The target is a carbohydrate binding module family 25 domain-containing protein from unclassified Eubacteriales.

Target sequence, which may be one domain of the full protein: MSYNNFDTGVNVTPAPVTSNGIVEVNYSGILSKNGAKELYLHYGSSYLEDWANVSDIKMSKNSNGAFSANLSVPVGNKLNLCFRDTAYNWDNNNGKNYIYDINK

Starting binder, an 89-residue minibinder and the first current lead: LKITRKTLREIVNKALSEMASGPPNEAEEFNKEVKKIEKEHSSLLDIVKQIIKATRNAIKSSKRPKVKKALKKLLKDLKKAEKELKKQQ

The predicted pose of the binder on its target:
Amino acid sequence: MSYNNFDTGVNVTPAPVTSNGIVEVNYSGILSKNGAKELYLHYGSSYLEDWANVSDIKMSKNSNGAFSANLSVPVGNKLNLCFRDTAYNWDNNNGKNYIYDINK
Amino acid sequence: LKITRKTLREIVNKALSEMASGPPNEAEEFNKEVKKIEKEHSSLLDIVKQIIKATRNAIKSSKRPKVKKALKKLLKDLKKAEKELKKQQ
């Protein structure tokens, strides 16, 4: 049995993620591999489970088909990310989302 | 006023956007079910009827008030679409 620990195509820089910091999110996951022309980054912070400060950002598509966006990290314990196309197909990491601890 | 697959998809997509006011999980699961319905049925009226059924079930199962609100609005819009389709057919 292998946990899905292979490259998901999601990268957030710089690390560590800090409140009110700017991070670049790079995406080359399944939606990109399937040829999406437009993607949106859907994100929010959380202390426990509920998301706050939720926003959508239209991502920029680069020449190799990968996507990028910059976001200002909201306050909270976790930064939660997921991705969708214009048909509302989601890459939400099989329901787990992409989650990063926020340093204070 | 003409209901087509495109206008039905637009109605559903608006609801999906509202359901994803936070975590997208319920919107993602619901859209997968809608896509399955769209694929498995050939009649637009049958598709709308099945989406209405799925919407009622999702309202019952959701624990998130904002998701329930979006689904109740969708149900209202779907019932309007069903009535219009009966006039067209």

Every structure, contact and ranking described here is a computed prediction; no assay has tested whether any of these designs binds.

The first candidate carries one substitution, glutamate 28 to threonine, on the binder's helix 2. It is disfavored by the calculation, and the current lead stays as it is. In the lead, the binder's Glu28 lies against the target's Trp90, an aromatic residue on a strand. Thr28 still touches Trp90, so the main contact survives the change. Threonine is smaller and uncharged, but the contacts alone do not show why the prediction worsens.

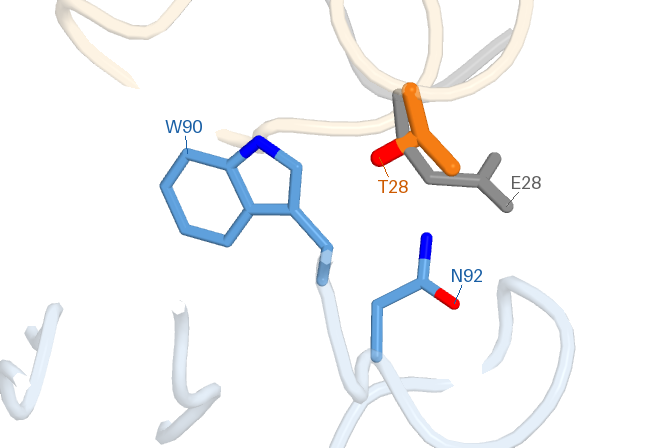
Close-up of glutamate 28 to threonine, with the old side chain in gray, the new one in orange and the target's Trp90 and Asn92 in blue. These views use one predicted model apiece and draw its polar contacts as dashes; a bond that most other predictions lack is treated as absent in the text.

The next candidate changes leucine 16 to phenylalanine, on the binder's helix 1. Computed binding goes down, so leucine remains in the lead. The binder's Leu16 rests on the target's Tyr88, and Phe16 rests on the same tyrosine. Putting an aromatic ring beside another aromatic ring might sound attractive, yet it brings no predicted gain here. Phenylalanine is bulkier than leucine, and the likeliest reading is that this spot has little room for the extra size.

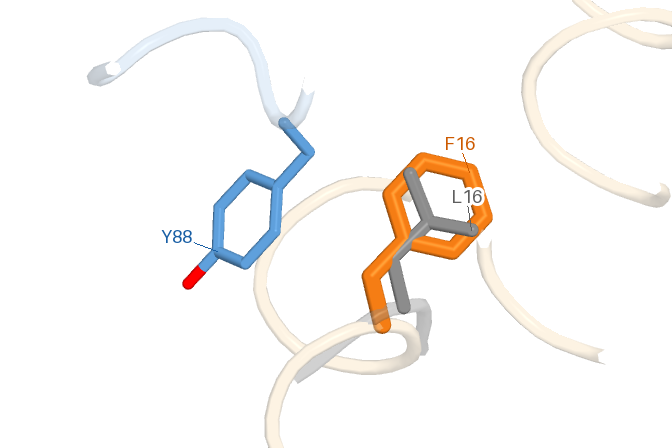
Close-up of leucine 16 to phenylalanine, with the target's Tyr88.

Now the substitution is proline 24 to aspartate, at the start of the binder's helix 2. This produces a large predicted loss, and the lead is unchanged. The binder's Pro24 is the busiest contact residue in the lead: it touches the target's His42, Trp51, Cys82 and Trp90 all at once. With Asp24 the model no longer settles on a reliable placement of the binder, so no new contacts can be read. A plausible reason is that aspartate puts a negative charge where proline offered a compact, nonpolar surface to two tryptophans.

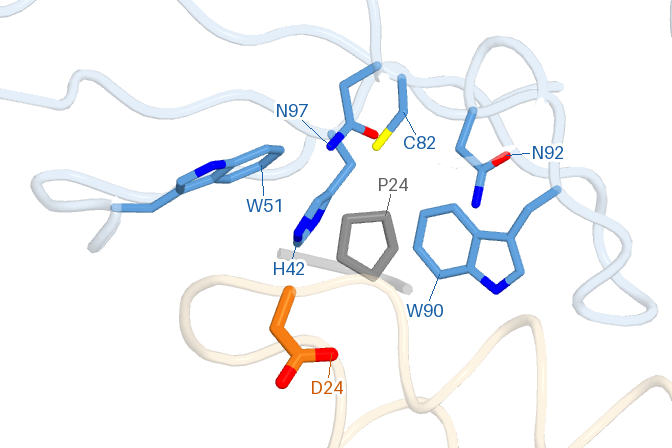
Close-up of proline 24 to aspartate, with the variant laid onto the earlier design's pose and the target's His42, Trp51, Cys82, Trp90, Asn92 and Asn97 drawn.

Serine 17 to threonine comes next, on the same helix as Leu16. The calculation sees essentially no difference, and the current lead keeps its serine. The binder's Ser17 packs against the target's Tyr88; Thr17 is instead modelled with a hydrogen bond to that tyrosine. The two side chains both carry a hydroxyl group and differ by only one methyl group, which probably explains why the exchange is neutral. It also shows that a newly drawn hydrogen bond need not improve a prediction.

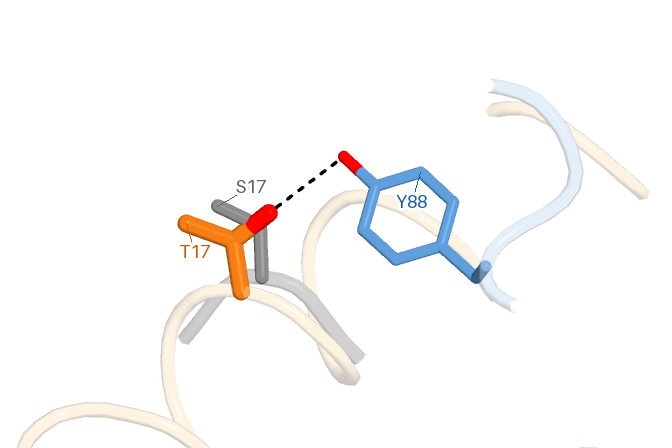
Close-up of serine 17 to threonine, with the target's Tyr88.

The following candidate replaces alanine 20 with histidine, in the loop between the binder's first two helices. Computed binding falls sharply, and the lead is kept. In the lead, the backbone of the binder's Ala20 hydrogen-bonds to the target's His42, while its small side chain sits against Trp90. With His20 the predicted complex loses its definition, and neither contact can be confirmed. Histidine is much larger than alanine, so crowding in this close-fitting loop is a reasonable explanation.

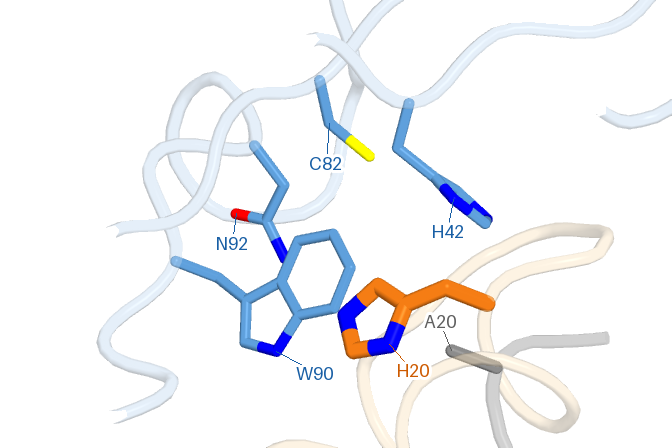
Close-up of alanine 20 to histidine, with the target's His42, Cys82, Trp90 and Asn92.

In the same loop, glycine 22 to proline is tried. The substitution is strongly disfavored by the calculation and is not carried forward. The binder's Gly22 has no side chain to offer; what it contributes is a backbone hydrogen bond to the target's His42. Once proline takes its place, the model gives no dependable arrangement of the two proteins. Glycine is the most flexible residue and proline the most rigid, so the loop may be unable to keep the shape that the lead relies on.

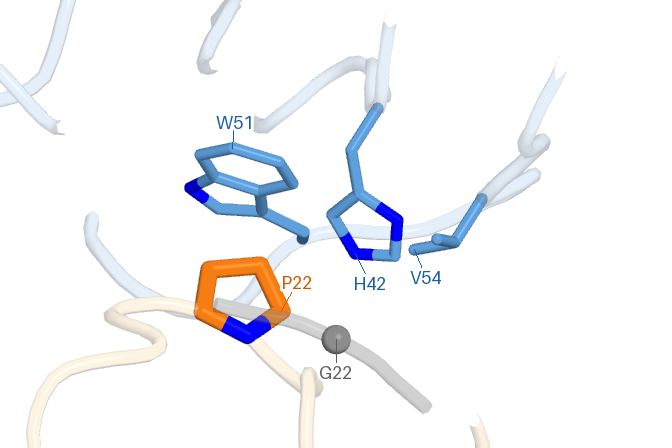
Close-up of glycine 22 to proline, with the target's His42, Trp51 and Val54.

One residue further along the loop, the substitution is proline 23 to asparagine. Here there is a predicted gain, and this candidate becomes the current lead. The binder's Pro23 touches the target's Trp51, and Asn23 keeps that contact while adding a hydrogen bond to the target's Asn97. Nearby, the binder's Asn25 also gains a hydrogen bond to the target's Asn92. A polar side chain suits a spot bordered by the target's asparagines, which may account for the improvement.

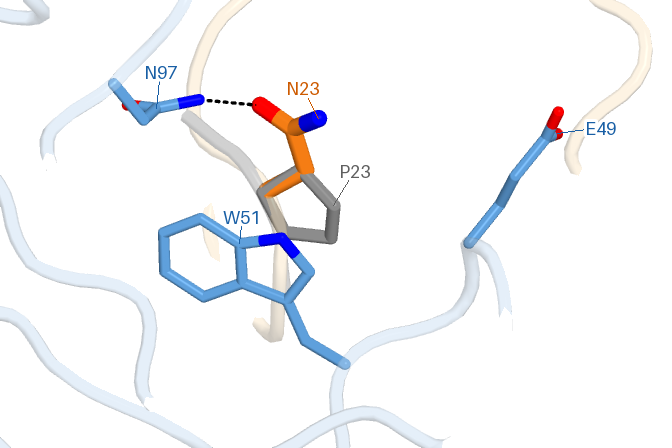
Close-up of proline 23 to asparagine, with the target's Glu49, Trp51 and Asn97.

With Asn23 in place, the next candidate changes asparagine 25 to glutamine, on the binder's helix 2. The result is a large predicted loss, so Asn25 stays. In the current lead, the side chain of the binder's Asn25 hydrogen-bonds to the target's Asn92 and to the backbone of Gly95, and it also packs against Gly95. Gln25 has the same amide group on a chain one carbon longer, yet the predicted pose becomes unreliable. Since the chemistry is otherwise alike, the added length is the natural suspect.

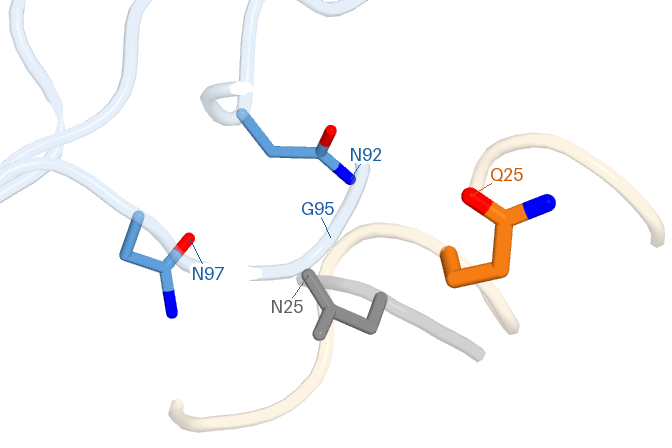
Close-up of asparagine 25 to glutamine, with the target's Asn92, Gly95 and Asn97.

Further down helix 2, lysine 35 to glutamine is the substitution. It is favored by the calculation, and the binder carries Gln35 from here on. The binder's Lys35 hydrogen-bonds to the target's Asn89, and Gln35 makes a hydrogen bond to the same residue. Elsewhere, the binder's Glu28 now also touches the target's Asn92. An uncharged amide facing another amide is a sensible match, though with the direct contact so similar, this is only a tentative account of the gain.

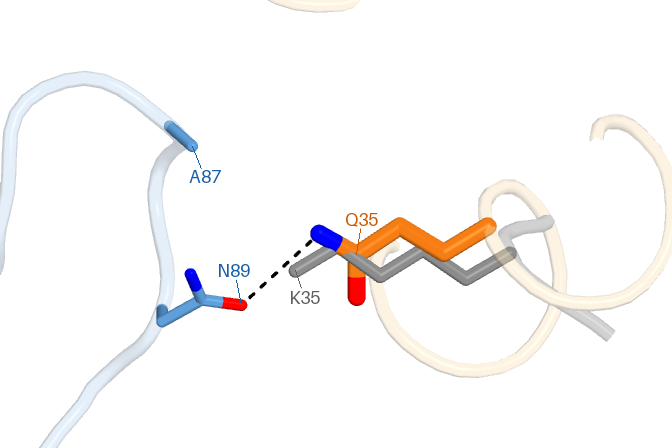
Close-up of lysine 35 to glutamine, with the target's Ala87 and Asn89.

The next candidate exchanges asparagine 31 for tyrosine, again on the binder's helix 2. Computed binding drops steeply, and the current lead is retained. The side chain of the binder's Asn31 hydrogen-bonds to the backbone of the target's Ala87 and Tyr88. Tyr31 gives up those bonds and packs on Tyr88 instead. Other contacts go with them: Asn25 to Asn97, Glu28 to Asn92 and Gln35 to Asn89. The likely lesson is that a large aromatic ring cannot stand in for a small amide that reaches the target's backbone.

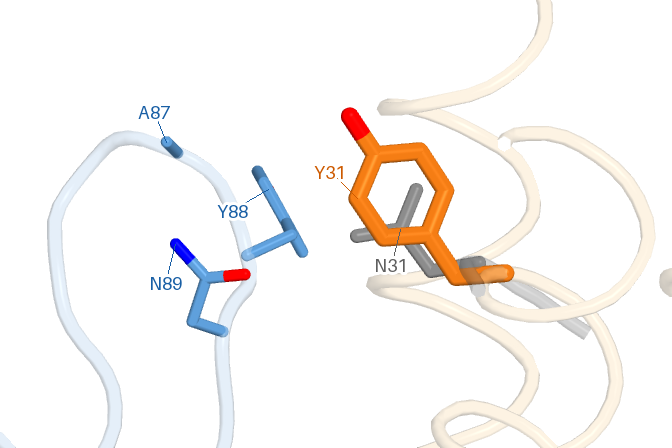
Close-up of asparagine 31 to tyrosine, with the target's Ala87, Tyr88 and Asn89.

Position 28 is then revisited with glutamate 28 to serine. This time there is a predicted gain, and Ser28 joins the current lead. The binder's Glu28 touches the target's Trp90 and Asn92; the shorter Ser28 keeps only the contact with Trp90. A better prediction therefore comes with fewer contacts, and the contacts do not explain it. Threonine at this position fared worse earlier, but it was judged against a lead that still had Pro23 and Lys35, so the two results are not a direct comparison of serine with threonine.

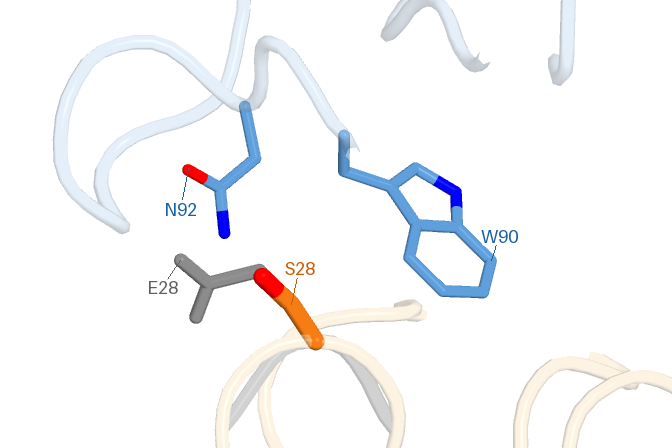
Close-up of glutamate 28 to serine, with the target's Trp90 and Asn92.

Three substitutions now arrive together: lysine 49 to arginine on the binder's helix 3, and leucine 74 to asparagine and leucine 85 to alanine on its helix 4. The combination is favored by the calculation, and all three are carried forward. None of these positions has a lasting contact with the target, before or after the change. The one recorded shift at the interface is a loss, the hydrogen bond from the binder's Asn23 to the target's Asn97. Any benefit is presumably indirect, perhaps through the binder's own fold or surface, and nothing here shows which of the three matters.

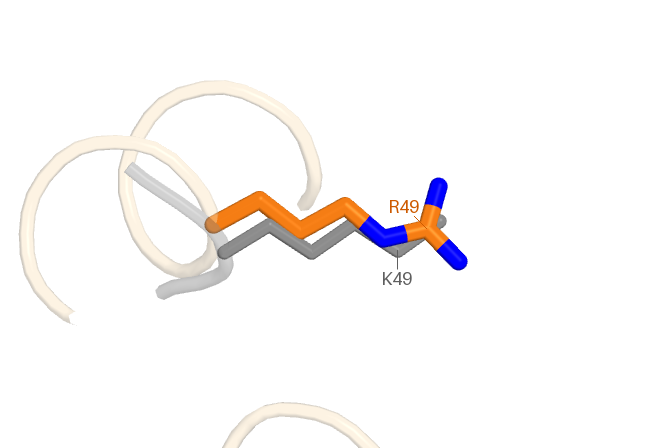
Close-up of lysine 49 to arginine, where no target residue is close enough to be drawn.

Back in the loop, the candidate is asparagine 23 to phenylalanine. It suffers a large predicted loss, leaving Asn23 in the lead. Both the old and the new side chain touch the target's Trp51, and the binder's Arg64 even gains a salt bridge to the target's Asp50. Against that, the binder's Ser17 no longer packs on Tyr88, and the backbone hydrogen bond from Gly22 to His42 disappears. The bulk of phenylalanine probably disturbs the neighboring loop, at a cost that one new salt bridge does not repay.

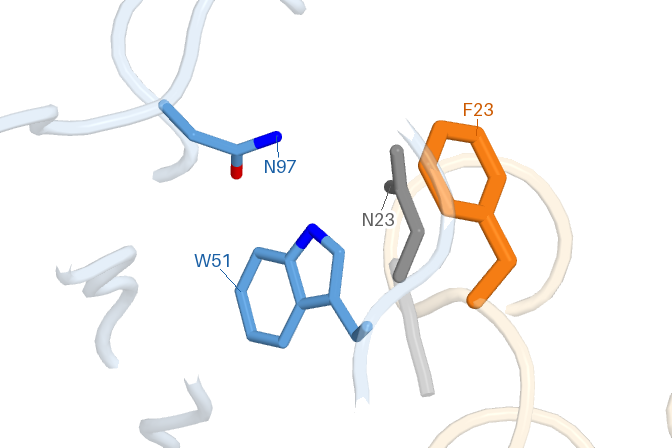
Close-up of asparagine 23 to phenylalanine, with the target's Trp51 and Asn97.

Leucine 16 to isoleucine takes the work back to helix 1. The prediction is about level with the current lead, which therefore stands. The binder's Ile16 packs on the target's Tyr88 just as Leu16 does. The two side chains are equally nonpolar and contain the same number of atoms, so a near tie is unsurprising. Set beside the weaker showing of phenylalanine, it suggests that a medium-sized aliphatic residue is enough here.

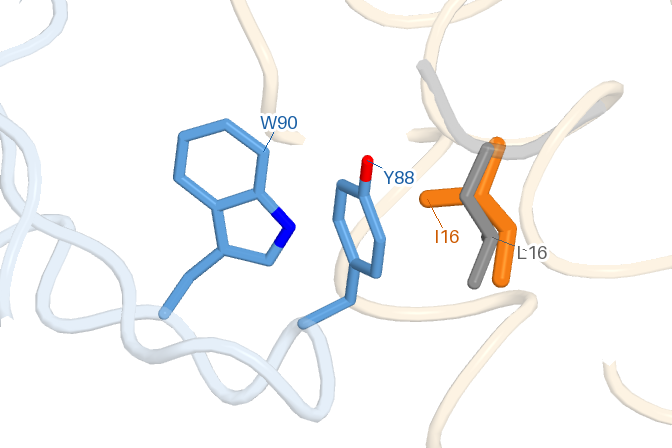
Close-up of leucine 16 to isoleucine, with the target's Tyr88 and Trp90.

Asparagine 23 to glutamine is the next substitution. Again the calculation finds no real change, and asparagine is kept. The binder's Gln23 maintains the contact with the target's Trp51, although the neighboring Pro24 no longer reaches His42. Glutamine has the same amide as asparagine with slightly more length, and position 23 appears to tolerate that. Position 25 does not, which shows that the same exchange can have very different predicted effects two residues apart.

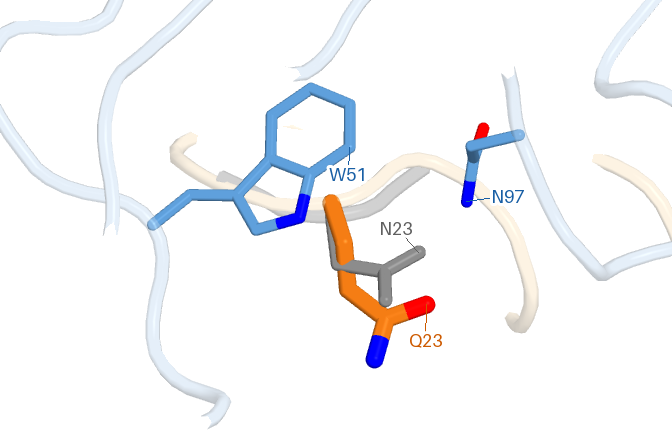
Close-up of asparagine 23 to glutamine, with the target's Trp51 and Asn97.

The candidate that follows turns serine 28 to tyrosine. A predicted loss results, and Ser28 remains. On contacts alone Tyr28 looks richer: it touches both Trp90 and Asn92 on the target, and the binder's Asn23 regains its hydrogen bond to Asn97. The calculation still prefers the small serine. The bulk of tyrosine may carry a cost that the listed contacts do not reveal, so counting contacts would mislead here.

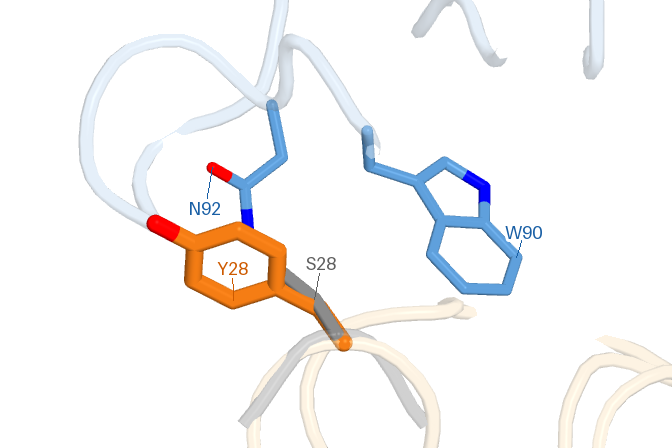
Close-up of serine 28 to tyrosine, with the target's Trp90 and Asn92.

Proline 24 is tested once more, this time as proline 24 to leucine. Computed binding again falls by a large margin, and proline is retained. The binder's Pro24 still spans the target's His42, Trp51, Cys82 and Trp90, whereas Leu24 leaves the model without a trustworthy pose. Leucine is nonpolar, so charge cannot be the whole story at this position. Proline's compact, rigid shape seems to matter as well.

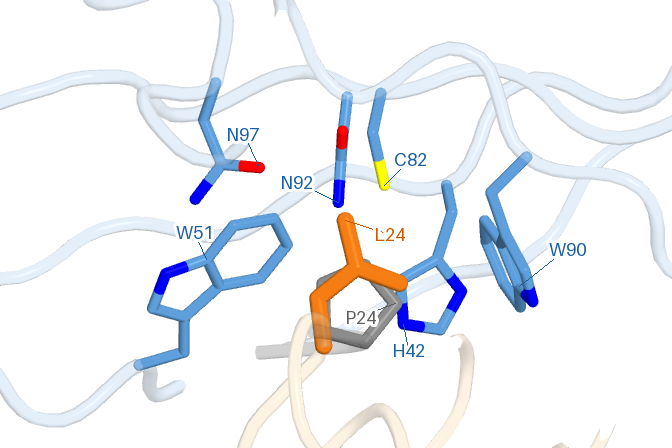
Close-up of proline 24 to leucine, with the target's His42, Trp51, Cys82, Trp90, Asn92 and Asn97.

Another candidate combines three substitutions: glycine 22 to glutamine, asparagine 23 to isoleucine and serine 28 to histidine. Together they are heavily disfavored by the calculation, and none is adopted. The contacts look generous. The binder's Gln22 keeps the backbone hydrogen bond to His42 and adds a side-chain hydrogen bond to the backbone of Trp51; Ile23 still touches Trp51; His28 packs on Trp90 and hydrogen-bonds to its backbone; and Arg64 pairs with Asp50. All three new side chains are larger than the ones they replace, which may strain a closely fitted region, but the blame cannot be divided among them.

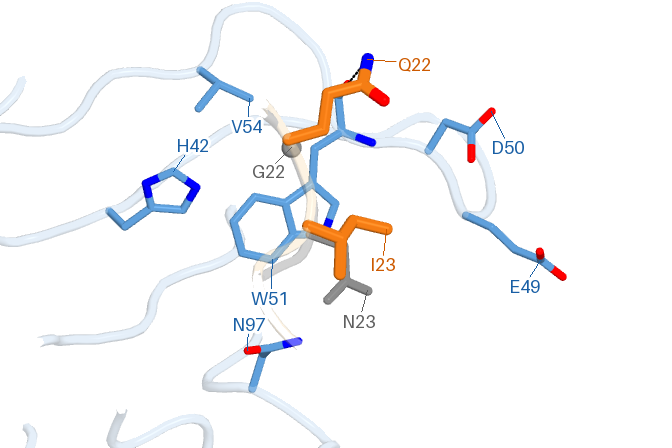
Close-up of glycine 22 to glutamine and asparagine 23 to isoleucine, with the target's His42, Glu49, Asp50, Trp51, Val54 and Asn97.

The best design overall is therefore the current lead that carries Asn23, Ser28, Gln35, Arg49, Asn74 and Ala85. It is predicted to be far better than the starting binder, and its modelled interface is confident.

Final binder sequence: LKITRKTLREIVNKALSEMASGNPNEASEFNKEVQKIEKEHSSLLDIVRQIIKATRNAIKSSKRPKVKKALKKNLKDLKKAEKEAKKQQ

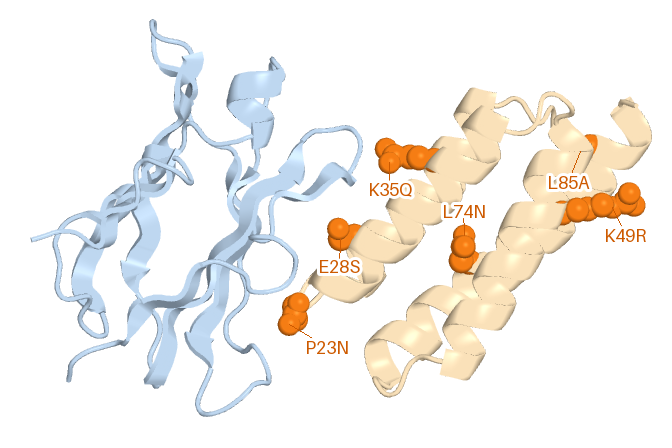
The whole final complex, with the target in pale blue, the binder in pale orange and the side chains that differ from the start shown as orange spheres.

What this target wants from a binder, according to these predictions, is a compact and closely fitted surface around its aromatic residues, bordered by well-placed amides. The center is the binder's Pro24, set among the target's His42, Trp51, Cys82 and Trp90. Proline is favored there; both a charged and a larger nonpolar replacement are predicted to be very costly.

The loop before it favors small residues. Ala20 and Gly22 each make a backbone hydrogen bond to His42, and histidine at 20 or proline at 22 is strongly disfavored. Glutamine at 22 was seen only in a losing combination, so its own effect is unknown. At position 23, beside Trp51, an amide is favored: asparagine improves on proline, glutamine does about as well, and phenylalanine is a poor choice.

On helix 2, asparagine is the predicted choice at 25, facing Asn92, Gly95 and Asn97, and at 31, where it reaches the backbone of Ala87 and Tyr88. Lengthening the first or replacing the second with an aromatic ring is heavily penalized. Glutamine is favored over lysine at 35, opposite Asn89. At 28, against Trp90, serine is the best residue seen, while tyrosine is worse and threonine did poorly in an earlier lead.

On helix 1, the target's Tyr88 accepts leucine or isoleucine at 16 and serine or threonine at 17, but phenylalanine at 16 is disfavored. Asn13 also touches Tyr88 and was never varied. Away from the interface, the changes at 49, 74 and 85 help as a group, with no way to say which one counts.

The broadest caution is against bulk. Several larger side chains kept or added contacts and still lost ground, so the predictions favor fit over the number of contacts.